# Shaping a nanobody against limonene-1,2-epoxide hydrolase

The starting design is a nanobody that meets helices, strands and loops of limonene-1,2-epoxide hydrolase from Pseudomonadota. All structures and binding effects here come from computation rather than measurement.

Target: MTNIPAVRAFCEAWTSRDAEKIAALMTEDCFYHNVPMEPVVGRPAITQFIRGFLGDAQTVDFEILSIAEAEDGTVLTERVDHFDYGGRRVALPVMGSFKLKDGLVARWLDYFDMAPFAGAAAE

Starting nanobody: QVQLQESGGGLVQAGGSLRVSCAASGRGFGGYSMAWFRQAPGKEREFLAAMAIFGVTEYGDSVRGRFTISRDYAKNSVDLQLDGLRPEDTAVYYCAARRSLRLTTDESEFDYWGQGTQVTVSS

Folding the sequences together gives this model.
Amino acid sequence: MTNIPAVRAFCEAWTSRDAEKIAALMTEDCFYHNVPMEPVVGRPAITQFIRGFLGDAQTVDFEILSIAEAEDGTVLTERVDHFDYGGRRVALPVMGSFKLKDGLVARWLDYFDMAPFAGAAAE
Amino acid sequence: QVQLQESGGGLVQAGGSLRVSCAASGRGFGGYSMAWFRQAPGKEREFLAAMAIFGVTEYGDSVRGRFTISRDYAKNSVDLQLDGLRPEDTAVYYCAARRSLRLTTDESEFDYWGQGTQVTVSS
């Protein structure tokens, strides 16, 4: 048994930048938590979160560096998440944890460091 | 383009709490840094709080520990929770946005401003 293909497909769906397509791969009551931020619960709220976060992003690419499945079926990913907001680019190292139910993402936690974006600076 | 509309201002007694909201129209604002400022009559505009990508935040010294900036992605808004209010917090509260992934506290760096919402704290 492996949940890895479902998680790879979920990460790939982000390339579409289609919030409804992405959320369709999640359960109705999914728990989505970017750990430095507040959690978002439920497909309707998650869809709106994704839509707002992506905003005017021109490209999104979740680059999976390593992926593993734990004994209980939890999938762990080491990723670099790439976003391009009109030439303003970010490459965010992320550790992700995915629990699945019936092939859909039911709980998604992303751990990442906010320090590169902290502090006051004039551009 | 981002268009900003503040709401939630009003009259509150000293020691009380209030939540002001800044609704962003158009695209989602994932690629924008957002901030709250205030201006009392006869005073210069004062930085209160800012939020950049991934939830990175900074607060002005006078409000640190009392005010909390957050996002509501379902409403496409950036909120400021005002706790422990004092008469000296009476001001017009302004929301601002900047097309940058990096945090700044400098009001001259922000390109888009709302019309403001009045907060009045009675003794």

Numbering runs sequentially along each chain, without an antibody scheme. The binder's CDR2 lies against a hydrophobic patch that includes target Phe53, Phe112 and Phe117. Arg27 in CDR1 and Arg99 in CDR3 form salt bridges with target Asp56, while framework Tyr73 and Ala74 rest on a helix. This design is the current lead as we begin.

## 1. L103P

Binder Leu103, in CDR3, rests on target Gly119. What happens with proline there? Predicted affinity decreases, and the model finds no reliable pose. Proline restricts the backbone and lacks an amide hydrogen, either of which could disturb this loop.

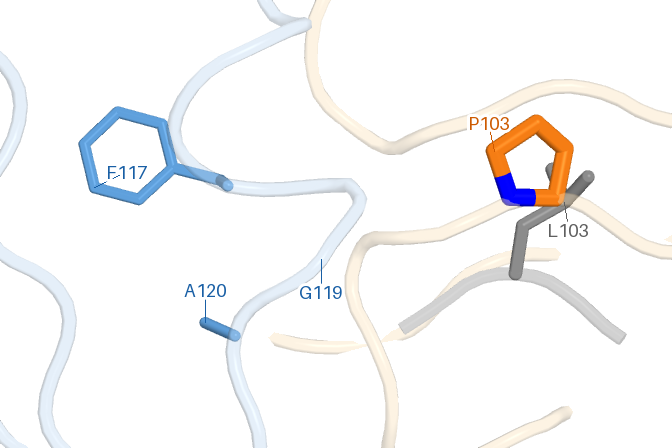
L103P near target Phe117, Gly119 and Ala120, with the old side chain gray, the new one orange and target residues blue. In every panel, a dashed line is a polar contact in that particular model; the text follows the consensus of the predictions, so the two can differ.

## 2. R98Y and S100P

Binder Arg98 has no lasting target contact, and Ser100 grazes target Arg88. How do tyrosine and proline fare? The mutant is expected to be a weaker binder. Pro100 packs against Arg88 and Tyr98 finds no steady partner, so the contacts leave the loss unexplained.

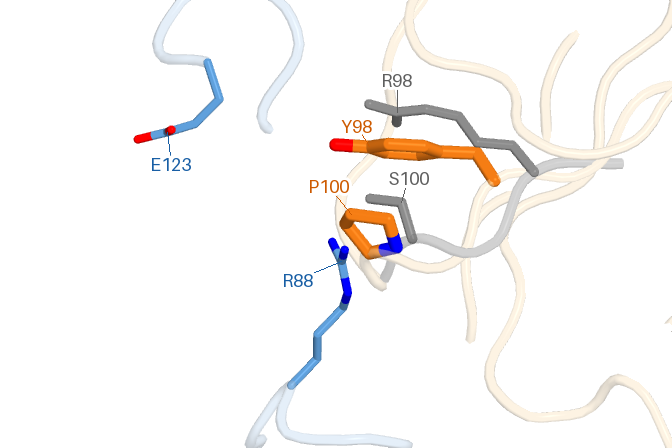
S100P and R98Y with target Arg88 and Glu123.

## 3. G31D and F54M

Binder Gly31 brushes target Asp56, Tyr85 and Arg88, while Phe54 nestles among target Phe53, Phe83, Leu92, Phe112 and Phe117. What do aspartate and methionine do here? Predicted affinity decreases sharply, with no dependable pose. Methionine may fill the aromatic pocket poorly, or Asp31 may repel Asp56.

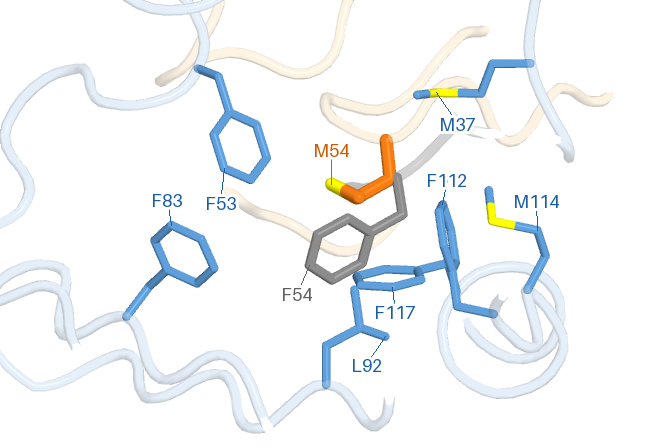
F54M among target residues including Phe53, Phe112 and Phe117.

## 4. F29E, G31V and R102G

Binder Phe29 skims target Gly52, Gly31 lies lightly against Asp56, Tyr85 and Arg88, and Arg102 just reaches Ala121. What follows from replacing all three? We expect a much weaker binder, and its placement is uncertain. Position 31 may lack room for a side chain, though any of the three could be responsible.

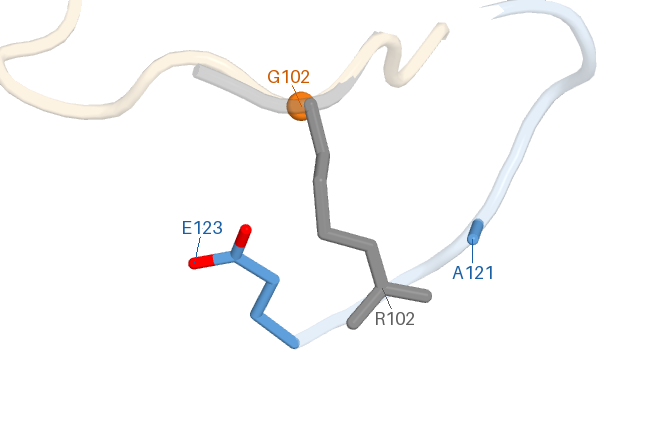
R102G near target Ala121 and Glu123, with the mutant laid onto the earlier design's pose.

## 5. G28Q and F54S

Binder Gly28 grazes target Gly52, Gly55 and Asp56, and Phe54 occupies the aromatic pocket. How does the site receive two polar replacements? Predicted affinity decreases steeply, and no convincing pose emerges. Serine would probably leave the pocket largely empty, although Gln28 may contribute too.

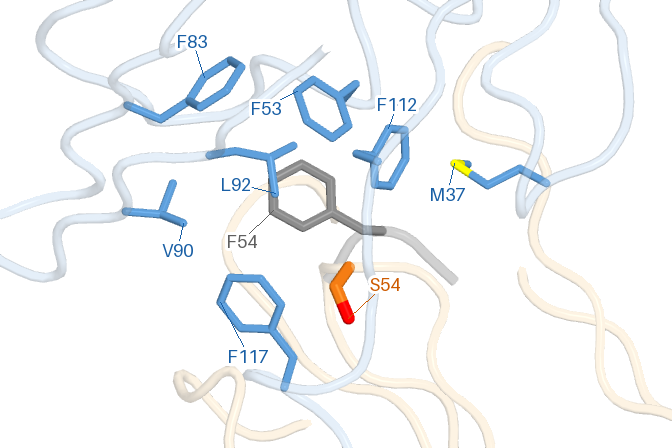
F54S near target Phe53, Phe112 and Phe117, with the mutant laid onto the earlier design's pose.

## 6. G28D, R98Y and L103M

Binder Gly28 sits near target Asp56, Arg98 has no steady partner, and Leu103 touches Gly119. What does this combination do? The mutant is expected to bind far more weakly and cannot be placed reliably. Losing glycine's flexibility or adding a negative charge near Asp56 might matter, but neither is isolated.

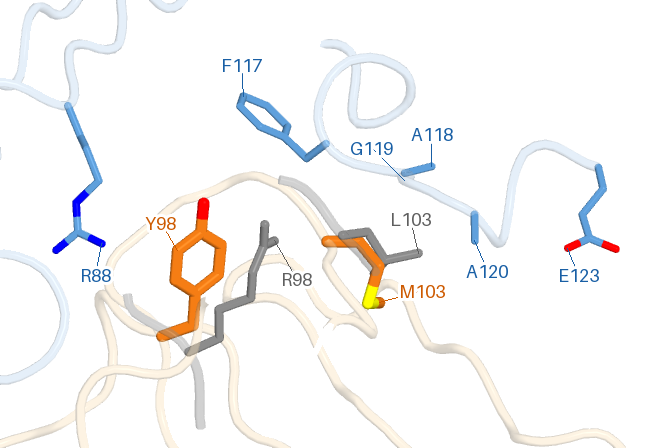
L103M and R98Y with target Arg88, Phe117, Gly119 and Glu123.

## 7. I53L and V56L

Binder Ile53 contacts target Phe53 and Phe117, and Val56 contacts Met114, Phe117 and Ala118. What changes with leucine at both? Predicted affinity decreases. The leucines touch the same partners, so the difference may lie in shape: both original side chains branch next to the backbone.

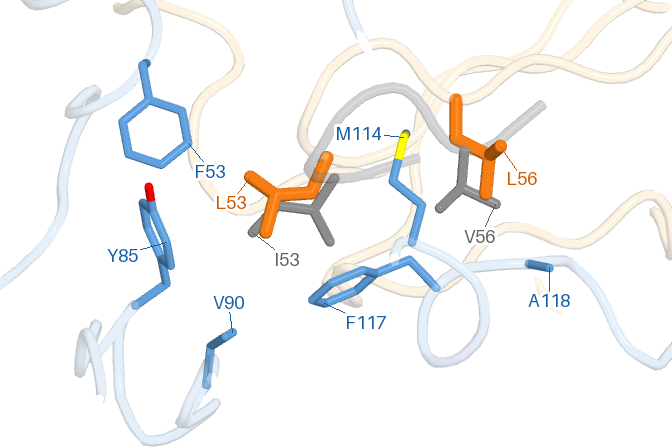
I53L and V56L beside target Phe53, Met114, Phe117 and Ala118.

## 8. G55E and E109K

Binder Gly55 only brushes target Met37 and Met114, while Glu109 makes no steady contact. What comes of adding one charge and reversing another? This mutant is expected to be a much stronger binder and becomes the current lead.

Glu55 packs against Met37, plausibly through its methylene groups, and Lys109 has no lasting partner. Binder Arg27 gains target Gly55, while Tyr73 leaves target Met37 and Phe53. The new packing may help, but the credit belongs to the pair.

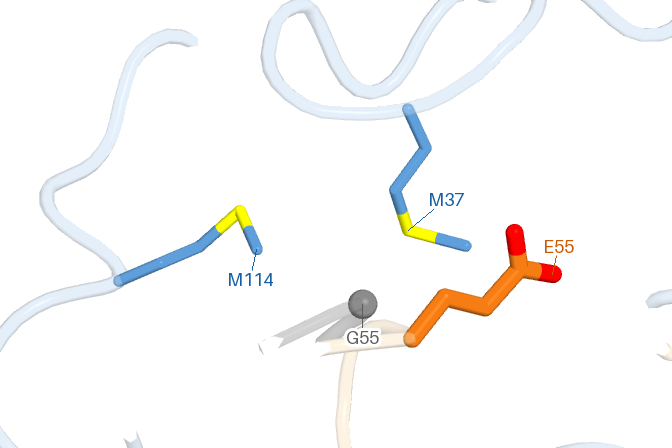
G55E beside target Met37 and Met114.

## 9. G30V, T57S and R98S

Binder Gly30 began with a backbone hydrogen bond to target Gly52. Thr57 has no steady partner, and in the current lead Arg98 forms a salt bridge with target Glu123. Where do these replacements take us? Predicted affinity increases, and all three are carried forward.

Val30 packs against target Phe53 and Tyr85, while neither serine holds a contact. Binder Tyr32, Ile53 and Phe54 gain target Arg88, Tyr85 and Met37, respectively; Arg99 stops packing on Arg88, and Leu101 leaves Tyr85. The added hydrophobic contact may outweigh the lost polar bonds.

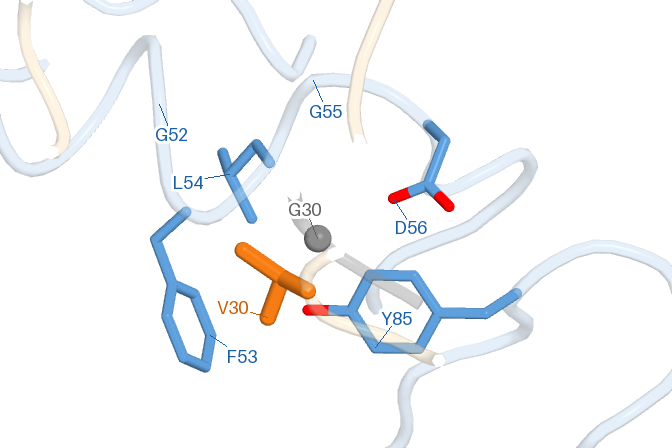
G30V near target Gly52, Phe53 and Tyr85.

## 10. V30G, S98L and T104S

Binder Val30 lies against target Phe53 and Tyr85, whereas Ser98 and Thr104 lack steady contacts. What happens when glycine returns alongside two CDR3 replacements? Predicted affinity decreases greatly.

Gly30 merely skims those rings, and Leu98 and Ser104 find no partners. Binder Gly31 and Tyr32 lose target Arg88, and Leu101 trades Arg89 for Tyr85, while Tyr73 regains Met37. This suggests, without proving, that valine helps seat CDR1.

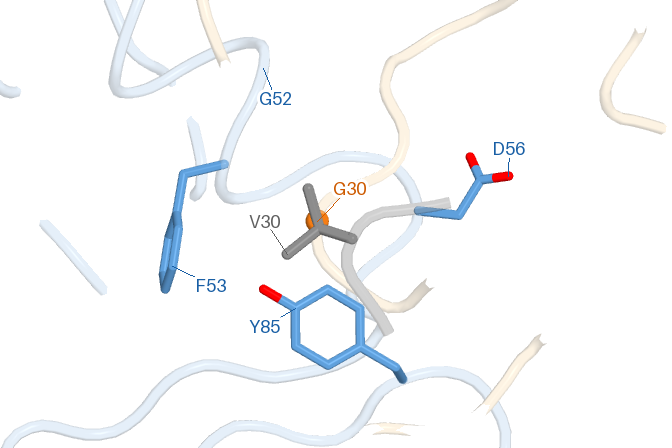
V30G near target Gly52, Phe53 and Tyr85.

## 11. F54Y and D106E

Binder Phe54 now touches target Met37, Phe53, Val90, Leu92, Phe112 and Phe117, and Asp106 has no steady contact. What do an extra hydroxyl and a longer acid bring? Predicted affinity is essentially unchanged, so the current lead stays.

Tyr54 keeps every partner except Val90, suggesting that either ring fits, and Glu106 stays unengaged. Binder Val30 loses target Tyr85, while Arg27 packs on Asp56 and Arg102 hydrogen-bonds to the backbone of Gly119.

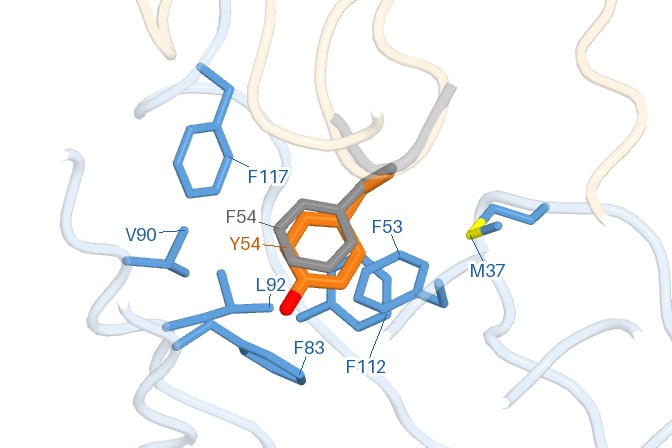
F54Y among target Met37, Phe53, Leu92, Phe112 and Phe117.

## 12. F29N

Binder Phe29 makes only glancing contact with target Asp56. How does asparagine compare? The mutant is expected to be a stronger binder, and it takes over as the current lead. Asn29 is just as peripheral, but binder Gly31 gains a backbone hydrogen bond to Asp56. The benefit may therefore come through the loop's conformation.

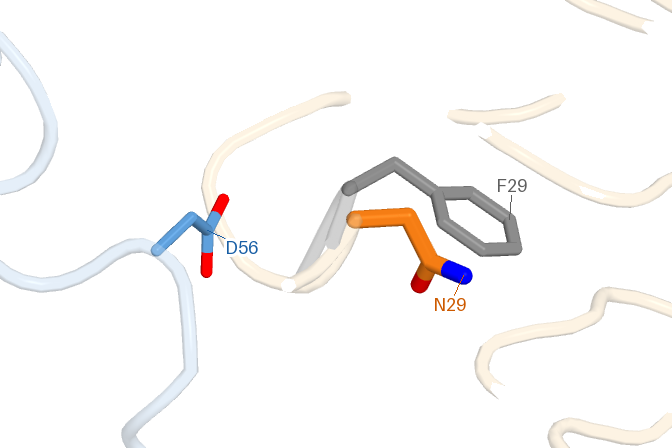
F29N beside target Asp56.

## 13. R27Y

Binder Arg27 packs on target Gly55 and hydrogen-bonds to its backbone, close to the positive Arg17. What would tyrosine do? Predicted affinity holds about level, and Arg27 is kept. Tyr27 only grazes target Asp56, and Gly31 loses its bond to that residue. Relief from charge repulsion may offset the lost contacts.

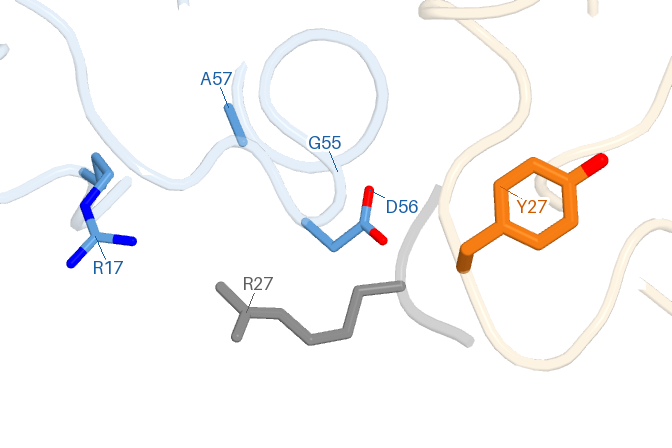
R27Y near target Arg17, Gly55 and Asp56.

## 14. Y59F

Binder Tyr59, in CDR2, has no steady target contact. Does its hydroxyl matter? The mutant is expected to bind about as well, and the current lead stands. Phe59 is equally unengaged, which probably explains the indifference, although binder Arg102 picks up target Ala121.

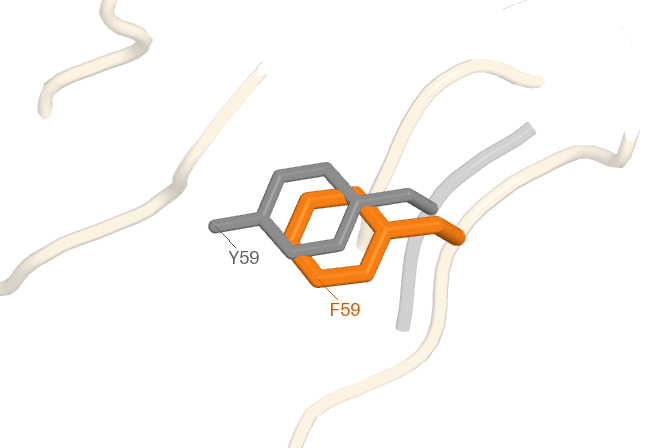
Y59F, with no target residue close enough to be drawn.

## 15. I53N and E55L

Binder Ile53 touches target Phe53, Tyr85 and Phe117, and Glu55 rests on Met37. What if the nonpolar position turns polar and the charged one nonpolar? We expect a far weaker binder, with no trustworthy pose. Asparagine probably suits the three aromatic rings poorly, but the effect of Leu55 cannot be separated.

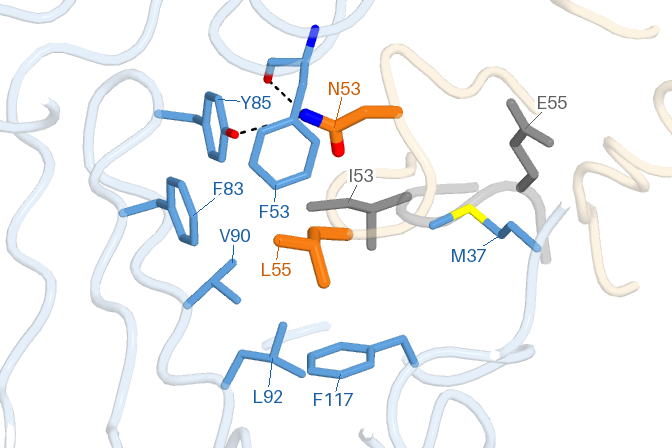
I53N and E55L near target Met37, Phe53, Tyr85 and Phe117.

## 16. F54L and L103I

Binder Phe54 contacts target Met37, Phe53, Leu92, Phe112, Met114 and Phe117. Leu103 touches Ala118 and shares a backbone hydrogen bond with Phe117. How do these hydrophobic replacements fare? Predicted affinity decreases.

Leu54 misses both methionines, while Ile103 keeps the hydrogen bond and shifts to Gly119. Binder Arg27 stops packing on target Gly55, and Gly31 loses its bond to Asp56. Leucine may underfill the pocket, though Ile103 could share the blame.

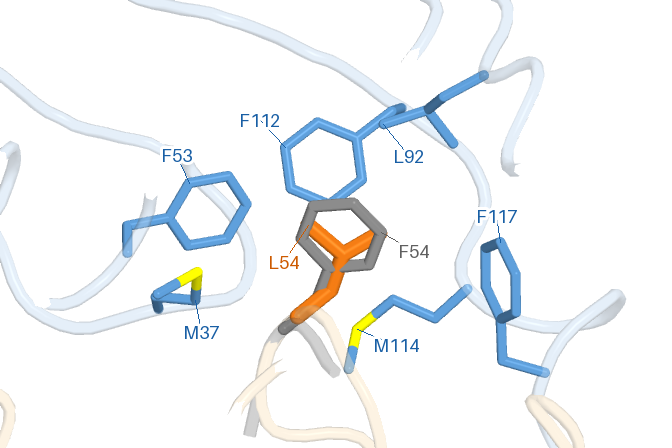
F54L among target Met37, Phe53, Phe112, Met114 and Phe117.

## What the target asks of a binder

The best design is the mutant from step 12, carrying F29N, G30V, G55E, T57S, R98S and E109K. Its modelled interface is confident, and it is expected to be a much stronger binder than the start.

Final nanobody: QVQLQESGGGLVQAGGSLRVSCAASGRGNVGYSMAWFRQAPGKEREFLAAMAIFEVSEYGDSVRGRFTISRDYAKNSVDLQLDGLRPEDTAVYYCAASRSLRLTTDESKFDYWGQGTQVTVSS

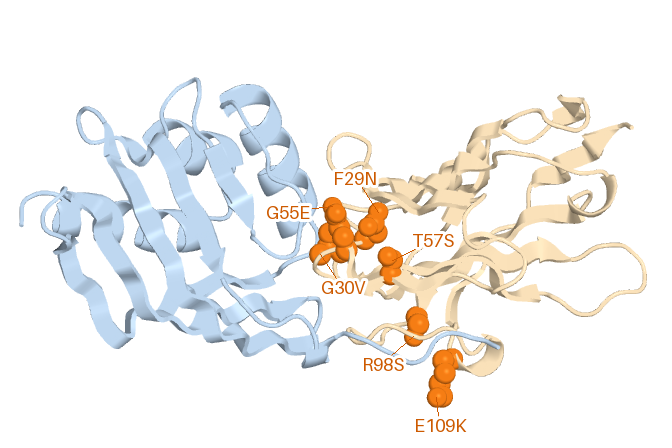
The final complex, with the target pale blue, the binder pale orange and side chains that differ from the start as orange spheres.

The predictions favor a hydrophobic CDR2: an aromatic ring at binder position 54 for the pocket around target Phe53, Phe112 and Phe117, flanked by Ile53 and Val56. Glu55 adds contact with target Met37, though it arrived together with Lys109.

In CDR1 they favor asparagine over phenylalanine at 29, valine at 30 against target Phe53 and Tyr85, and Gly31, whose backbone bonds to Asp56 and Arg88. In CDR3, Leu101 covers target Arg88 to Val90, and Arg102 and Leu103 meet Phe117 and Ala118. Framework Tyr73 and Ala74 rest on the helix, while positions 27 and 59 tolerate the replacements tried.

The predictions disfavor proline at 103. They also caution against nonaromatic residues at 54, a polar residue at 53, and side chains at 28 or 31, although those were only tried in combinations.